# Mutating a minibinder against a bacterial ferredoxin

The target is the ferredoxin component of bacterial dibenzofuran dioxygenase.

Target sequence: MTNNDVEVALPNVEGRTWRRACAAHDVPEDEGLCVGTLPPVSVFVTEGEYFCIDDTCTHETYSLADGWVADGFVECALHLAKFNLRTGEPLAPPATTAVAVHPVALVDGVLYVALPSAYLIKE

Starting binder sequence: GYTFQDLYNDVYNYTYNRIEYMTYRAAKRELMRLRRRYKALAFRVPRRARVRVIRLFKAFRKRLRALA

Structure prediction before any mutation:
């Protein structure tokens, strides 16, 4: 029986599993990077801080990673709904329901996201 | 007047023909101008037409980042 230390030390988050998302340098500053989970999630960067939210706009099904990032919000390109990247809250109509927000960790240039255990991983 | 097809053609032309001859600042200014036109016209066209232009804007932004 071997009790090895994990090379990437991530804090335990109840009900969630850490998943490697991407290299931090792959995240563009003006849009998001979608991670292959189900439901899909996307990673964003603004002013040197990284965020992860569900990728599906709550107003109508469309990828938020394809939207525009400005002033701490992502704007869905389809219907122009804006969501706060930190809280997931919609700024104003047409969206009225927040998107789920997930913890992010940056370790040695790699981003990890803590997703609910029910989220599935695509190959 | 200026139509959604005109917008598609403009974004395409900047993305694939003009951007390599532009400064970062000039290209970014035109991107913002075309984005405003998109916002004014988008609700006049079906989803499929909007998605096509959104994909062109993504290509534009990728090339803009390469200029920076």
């Amino acid at each position: 029986m071997t009790n090895n230390d994990v090379e990437v030390a991530l804090p335990n988050v109840e009900g969630r599993t850490w998943r490697r998302a991407c290299a931090a340098h792959d995240v563009p500053e003006d849009e998001g990077l979608c991670v292959g989970t189900l439901p899909p999630v996307s990673v964003f960067v603004t002013e040197g801080e990284y965020f992860c939210i569900d990728d599906t706009c709550t107003h109508e099904t469309y990828s938020l990673a394809d939207g525009w990032v400005a002033d701490g919000f992502v704007e869905c390109a389809l219907h122009l709904a804006k969501f706060n990247l930190r809280t997931g809250e919609p700024l104003a109509p047409p969206a009225t329901t927040a998107v789920a927000v997930h913890p992010v960790a940056l370790v040695d240039g790699v981003l990890y996201v803590a997703l609910p255990s029910a989220y599935l991983i695509k190959e | 007047g200026y139509t959604f097809q005109d917008l598609y053609n403009d974004v395409y032309n900047y993305t694939y023909n003009r951007i390599e001859y532009m400064t970062y600042r000039a290209a970014k200014r035109e991107l913002m101008r075309l984005r405003r036109r998109y916002k004014a016209l988008a609700f006049r066209v079906p989803r499929r037409a909007r998605v096509r232009v959104i994909r062109l804007f993504k290509a534009f932004r990728k090339r803009l980042r390469a200029l920076a």

All structures and binding effects described here are predictions; none has been measured.

## Round 1: R61K

R61, on the binder's third helix, hydrogen-bonds to the target backbone at D30, D66 and G67. It also lies against the target's D30, E31 and W68, forming a salt bridge with E31. In the prediction, R61K appears to have little effect on binding, so the starting sequence remains the working design.

Lysine keeps the packing, the salt bridge and the bond to G67, but loses the other backbone bonds. A long, positive side chain seems able to do the job without arginine's full hydrogen-bond network.

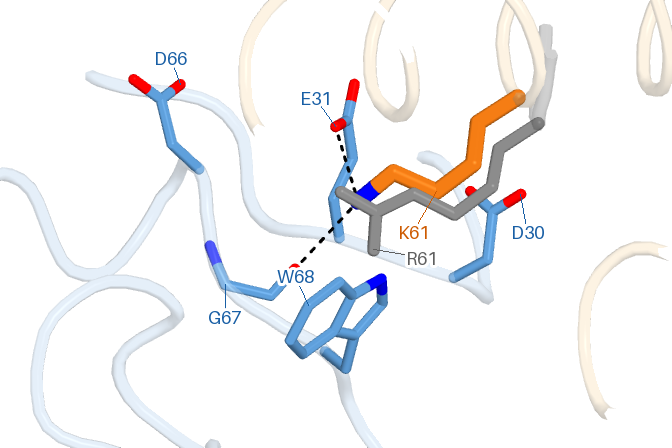
R61K, with the old side chain in gray, the new one in orange, and target residues D30, E31, D66, G67 and W68 in blue. Throughout, dashed lines are the polar contacts of just the one model drawn; the text counts only contacts that most of the models share.

## Round 2: R65W

One turn along, the binder's R65 rests against the target's P28 and pairs with its D30. Adding R65W should leave predicted binding about the same, and the mutation is not kept.

Tryptophan gives up those contacts and only grazes the target's H25. Elsewhere, the binder's R35 switches its salt bridge from target E75 to E31, and binder R61 leaves target W68. The R65 contacts may be dispensable here, or the rearrangement may offset their loss.

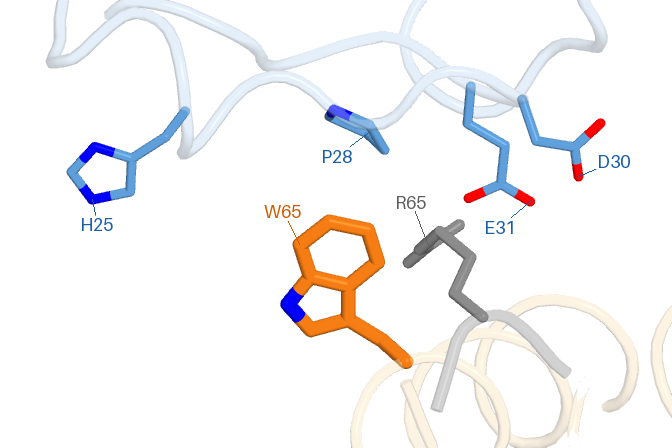
R65W beside target residues H25, P28, D30 and E31.

## Round 3: Y38L

Y38, on the binder's second helix, hydrogen-bonds to the backbone of the target's A77. The expected effect of Y38L on affinity is detrimental, so tyrosine stays.

The mutant cannot be placed reliably on the target, which leaves no new contacts to interpret. Leucine is shorter and has no hydroxyl, so loss of that hydrogen bond is a plausible cause.

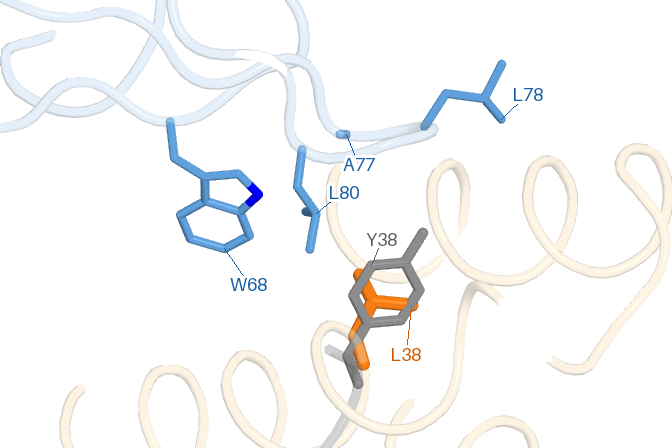
Y38L with target residues W68, A77, L78 and L80.

## Round 4: I54Y

The binder's I54, on the third helix, nestles against the target's Y62, A77 and L78. With I54Y, predicted affinity goes sharply down, and the working design is unchanged.

Again the modelled complex is too uncertain to read. My guess is that this hydrophobic patch has no room for a large ring with a polar tip.

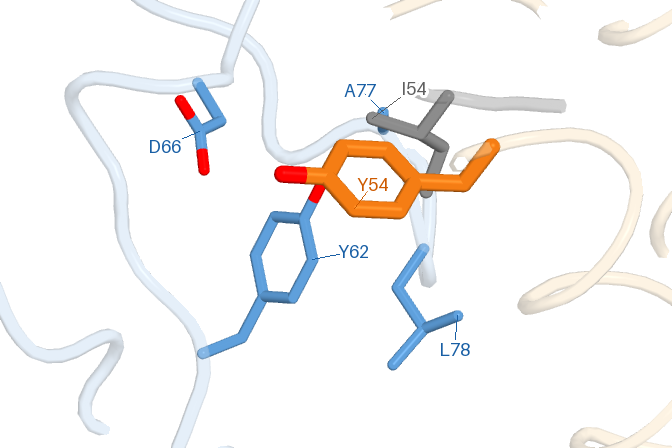
I54Y among target residues Y62, D66, A77 and L78.

## Round 5: K62R

K62 is also on the binder's third helix, but makes no consistent contact with the target. The prediction marks K62R as possibly neutral for affinity, and it is not carried forward.

Arginine finds no lasting partner either. Exchanging one positive residue for another outside the contact surface probably changes little that the target can sense.

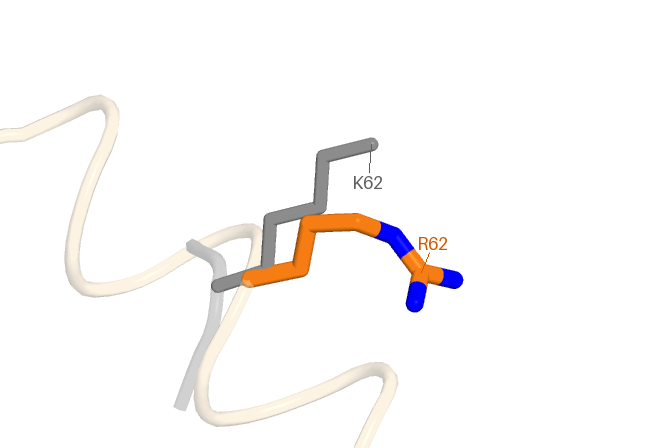
K62R, with no target residue near enough to be drawn.

## Round 6: R35M

On the second helix, the binder's R35 leans on the target's W68 and forms a salt bridge with its E75. With R35M, computed affinity is roughly maintained, and the working design keeps arginine.

Methionine still touches W68 but cannot pair with E75. The binder's K39 gains contact with W68, while its F57 and R61 lose theirs, and R61 also stops packing against target E31. The salt bridge from position 35 looks expendable, perhaps because K39 also pairs with E75.

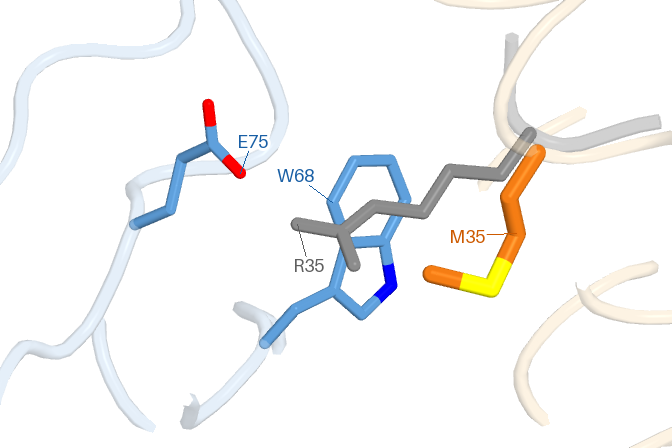
R35M next to target residues W68 and E75.

## Round 7: R50V

R50, on the binder's third helix, donates a hydrogen bond to the backbone of the target's L78. R50V appears to improve modelled binding, and the mutant becomes the working design.

Valine only brushes L78. The binder's M32 picks up target W68, and its loop residue F43 loses target H79. These contacts do not readily explain the gain. Possibly the hydrogen bond never repaid the cost of holding a charged group beside a hydrophobic residue.

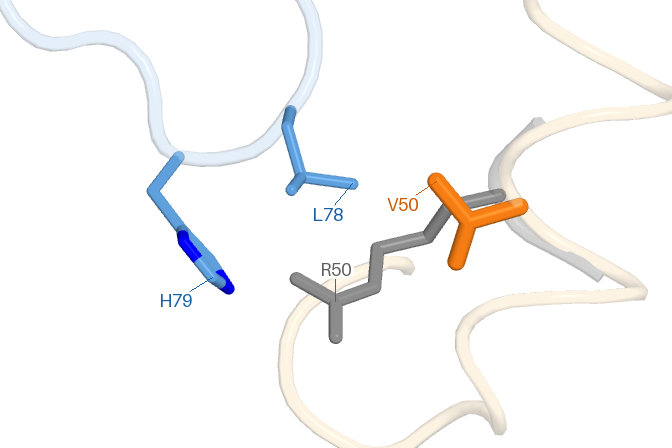
R50V beside target residues L78 and H79.

## Round 8: V50L

The binder's new V50 makes only glancing contact with the target's L78. Adding V50L is predicted to make binding tighter, so leucine replaces valine in the working design.

Leucine sits against both L78 and H79 of the target. The binder's Y38 also gains a hydrogen bond to the L78 backbone and a contact with target L80. The extra reach probably fills space that valine leaves open, without bringing back a charge.

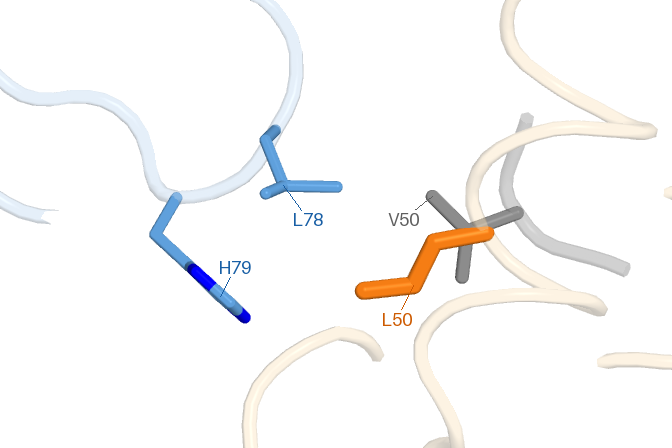
V50L with target residues L78 and H79.

## Round 9: V51R

Next door on the third helix, the binder's V51 touches the target's Y62. The predicted effect of V51R on affinity is strongly detrimental, and valine is retained.

Arginine still touches Y62, so the contacts alone do not account for the drop. I suspect that a long, charged side chain is hard to fit or to keep solvated in a spot that suits valine.

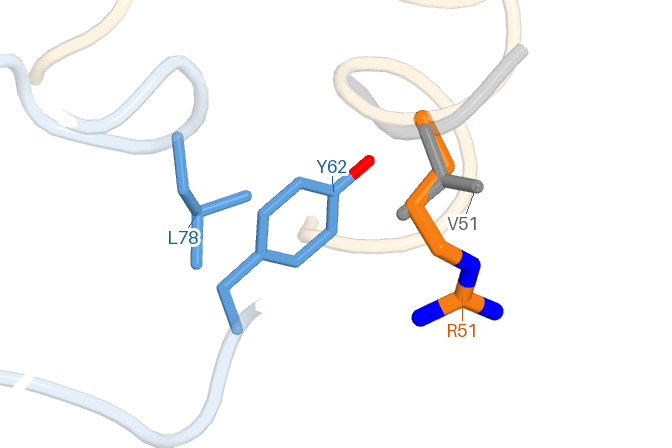
V51R near target residues Y62 and L78.

## Round 10: R61K

R61K returns, now with L50 in the binder. Here R61 forms salt bridges with the target's D30 and E31, lies against E31 and W68, and bonds to the backbone of D30, D66 and G67. Predicted affinity comes out essentially flat, and arginine stays.

Lysine again contacts D30, E31 and W68, keeping the E31 salt bridge and the G67 bond. The binder's R65 also settles against D30. As in round 1, length and positive charge seem sufficient.

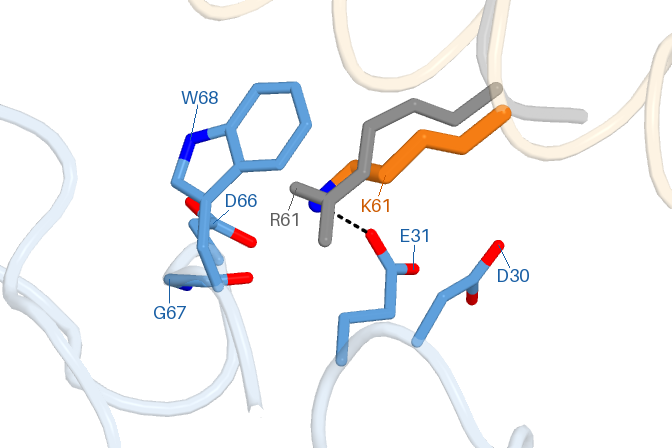
R61K among target residues D30, E31, D66, G67 and W68.

## Round 11: K39W

K39, on the binder's second helix, pairs with the target's E75 and rests on its L80. K39W is flagged for a predicted loss of affinity and is dropped.

Tryptophan preserves the L80 contact but loses the salt bridge. Since R35M was tolerated, K39 may be the more important partner for E75, although the bulk of the indole could also be responsible.

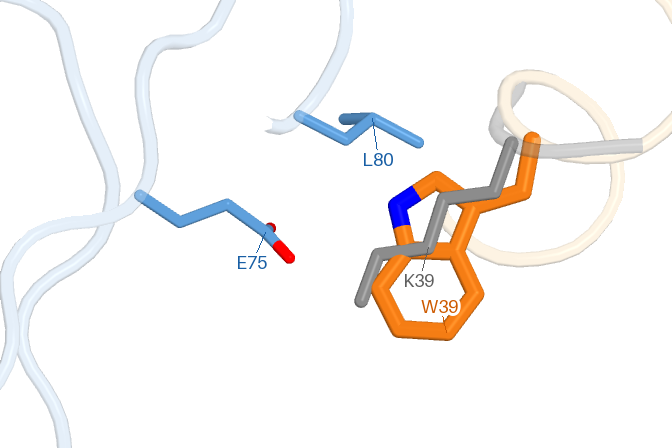
K39W beside target residues E75 and L80.

## Round 12: R65L

Near the end of the third helix, the binder's R65 now bridges to the target's D30 and E31 while touching its P28. With R65L, computed affinity worsens, so arginine remains.

Leucine makes no stable contact with the target. The second helix shifts too: binder R35 trades target E75 for D30, binder Y38 and K39 replace L31 against target W68, and Y38 loses its bond to target L78. Lost charge cannot be the whole explanation, because R65W was tolerated. Tryptophan may compensate in a way leucine cannot, or R65 may matter more in the present working design.

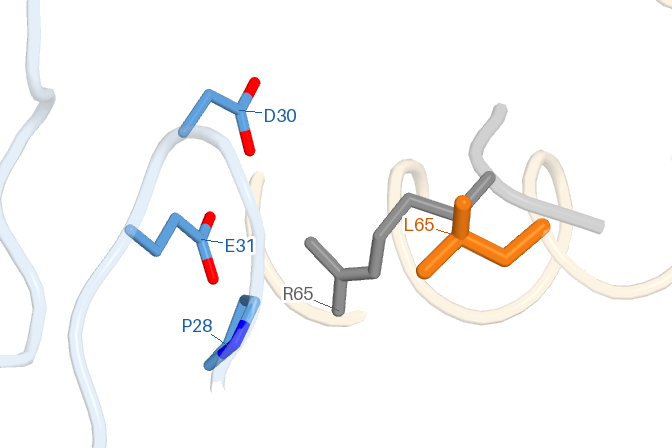
R65L with target residues P28, D30 and E31.

## Round 13: R47D

Early in the third helix, the binder's R47 forms a salt bridge with the target's E60, bonds to its T61 backbone and lies along its L78. R47D appears to impair modelled binding severely and is not adopted.

Aspartate still touches L78 and gains a hydrogen bond to target H79, but it puts a negative charge beside E60. Binder K39 also comes close to the like-charged target K82, while binder Y38 and R61 lose some contacts. Losing the E60 and T61 interactions is the likely cause, with repulsion perhaps adding to it.

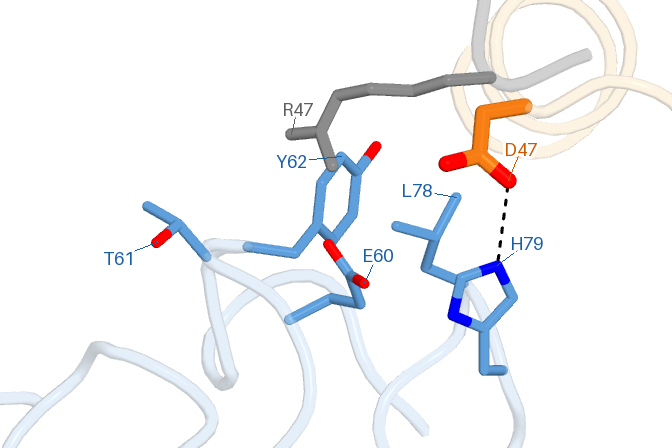
R47D among target residues E60, T61, Y62, L78 and H79.

## Round 14: R61V

The binder's R61 reaches from the third helix to the target's acidic D30 and E31, its W68 ring and the backbone around G67. Adding R61V is expected to make binding much weaker, and the working design stands.

Valine retains only a contact with E31, with no salt bridges or hydrogen bonds. Binder R35 also loses its bridge to target E75, and binder Y38 its bond to target L78. Together with the tolerance for lysine, this suggests that the site needs a long side chain with a positive, hydrogen-bonding tip.

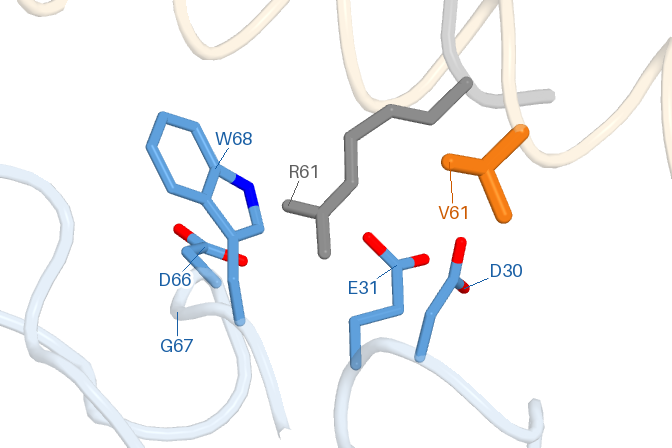
R61V with target residues D30, E31, D66, G67 and W68.

## Round 15: R47V

R47V puts a small, neutral side chain where the binder's arginine engages the target's E60, T61 and L78. The computed effect on affinity is highly detrimental, so R47 is kept.

Valine holds on to L78 alone, and binder R61 loses its salt bridge to target D30. Because valine brings no negative charge, repulsion is not needed for a large predicted loss here. Both mutations at this position point to the value of arginine's interactions with E60 and T61.

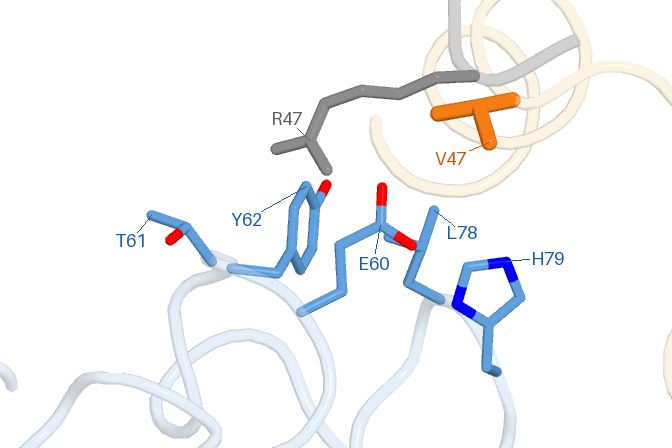
R47V near target residues E60, T61, Y62, L78 and H79.

## Round 16: I54V

I54V trims one carbon from the third-helix residue that meets the target's Y62, A77 and L78. Predicted affinity is about maintained, and the working design keeps isoleucine.

Valine reaches the same target residues. Set beside I54Y, this suggests a patch that accepts a slightly smaller aliphatic side chain far more readily than a bulky aromatic one.

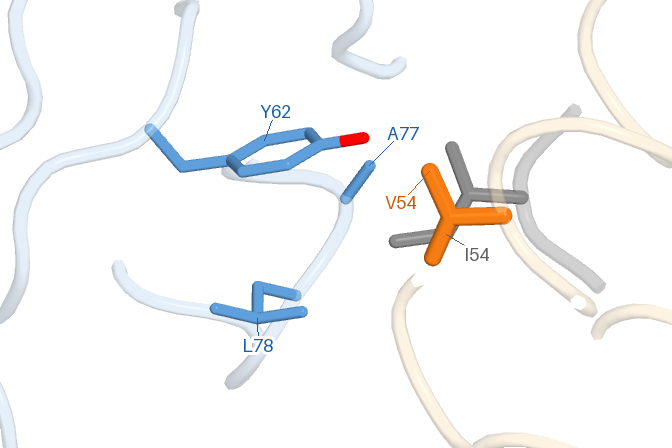
I54V against target residues Y62, A77 and L78.

## The final design and what the target wants

The best design is the one from round 8. It differs from the start only by R50L, reached through valine, and is predicted to bind far better, with a confidently modelled interface.

Final binder sequence: GYTFQDLYNDVYNYTYNRIEYMTYRAAKRELMRLRRRYKALAFRVPRRALVRVIRLFKAFRKRLRALA

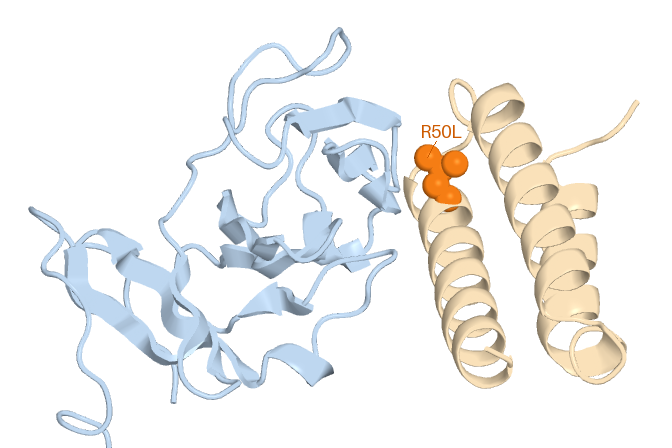
The final complex, with the target in pale blue, the binder in pale orange and the changed side chain, L50, as orange spheres.

The predictions favor aliphatic side chains on the binder's third helix where it meets the target's Y62, A77, L78 and H79. Leucine does best of those tried at position 50, valine suits 51, and either isoleucine or valine serves at 54. Arginine at 50 or 51 and tyrosine at 54 are disfavored.

Around that patch, they favor long, positive side chains facing the target's acids: arginine at binder position 47 for E60, arginine or lysine at 61 for the D30 and E31 loop, and lysine at 39 for E75. Short replacements lacking that charge at 47 or 61 are especially costly, and tryptophan at 39 also lowers predicted affinity. Tyrosine is preferred to leucine at 38, probably for its bonds to the target backbone.

Binder positions 35 and 62 tolerate the mutations tried, while 65 gives mixed results, with leucine the residue to avoid. Overall, the modelled target prefers a close-fitting hydrophobic center flanked by positive charges that can reach their partners.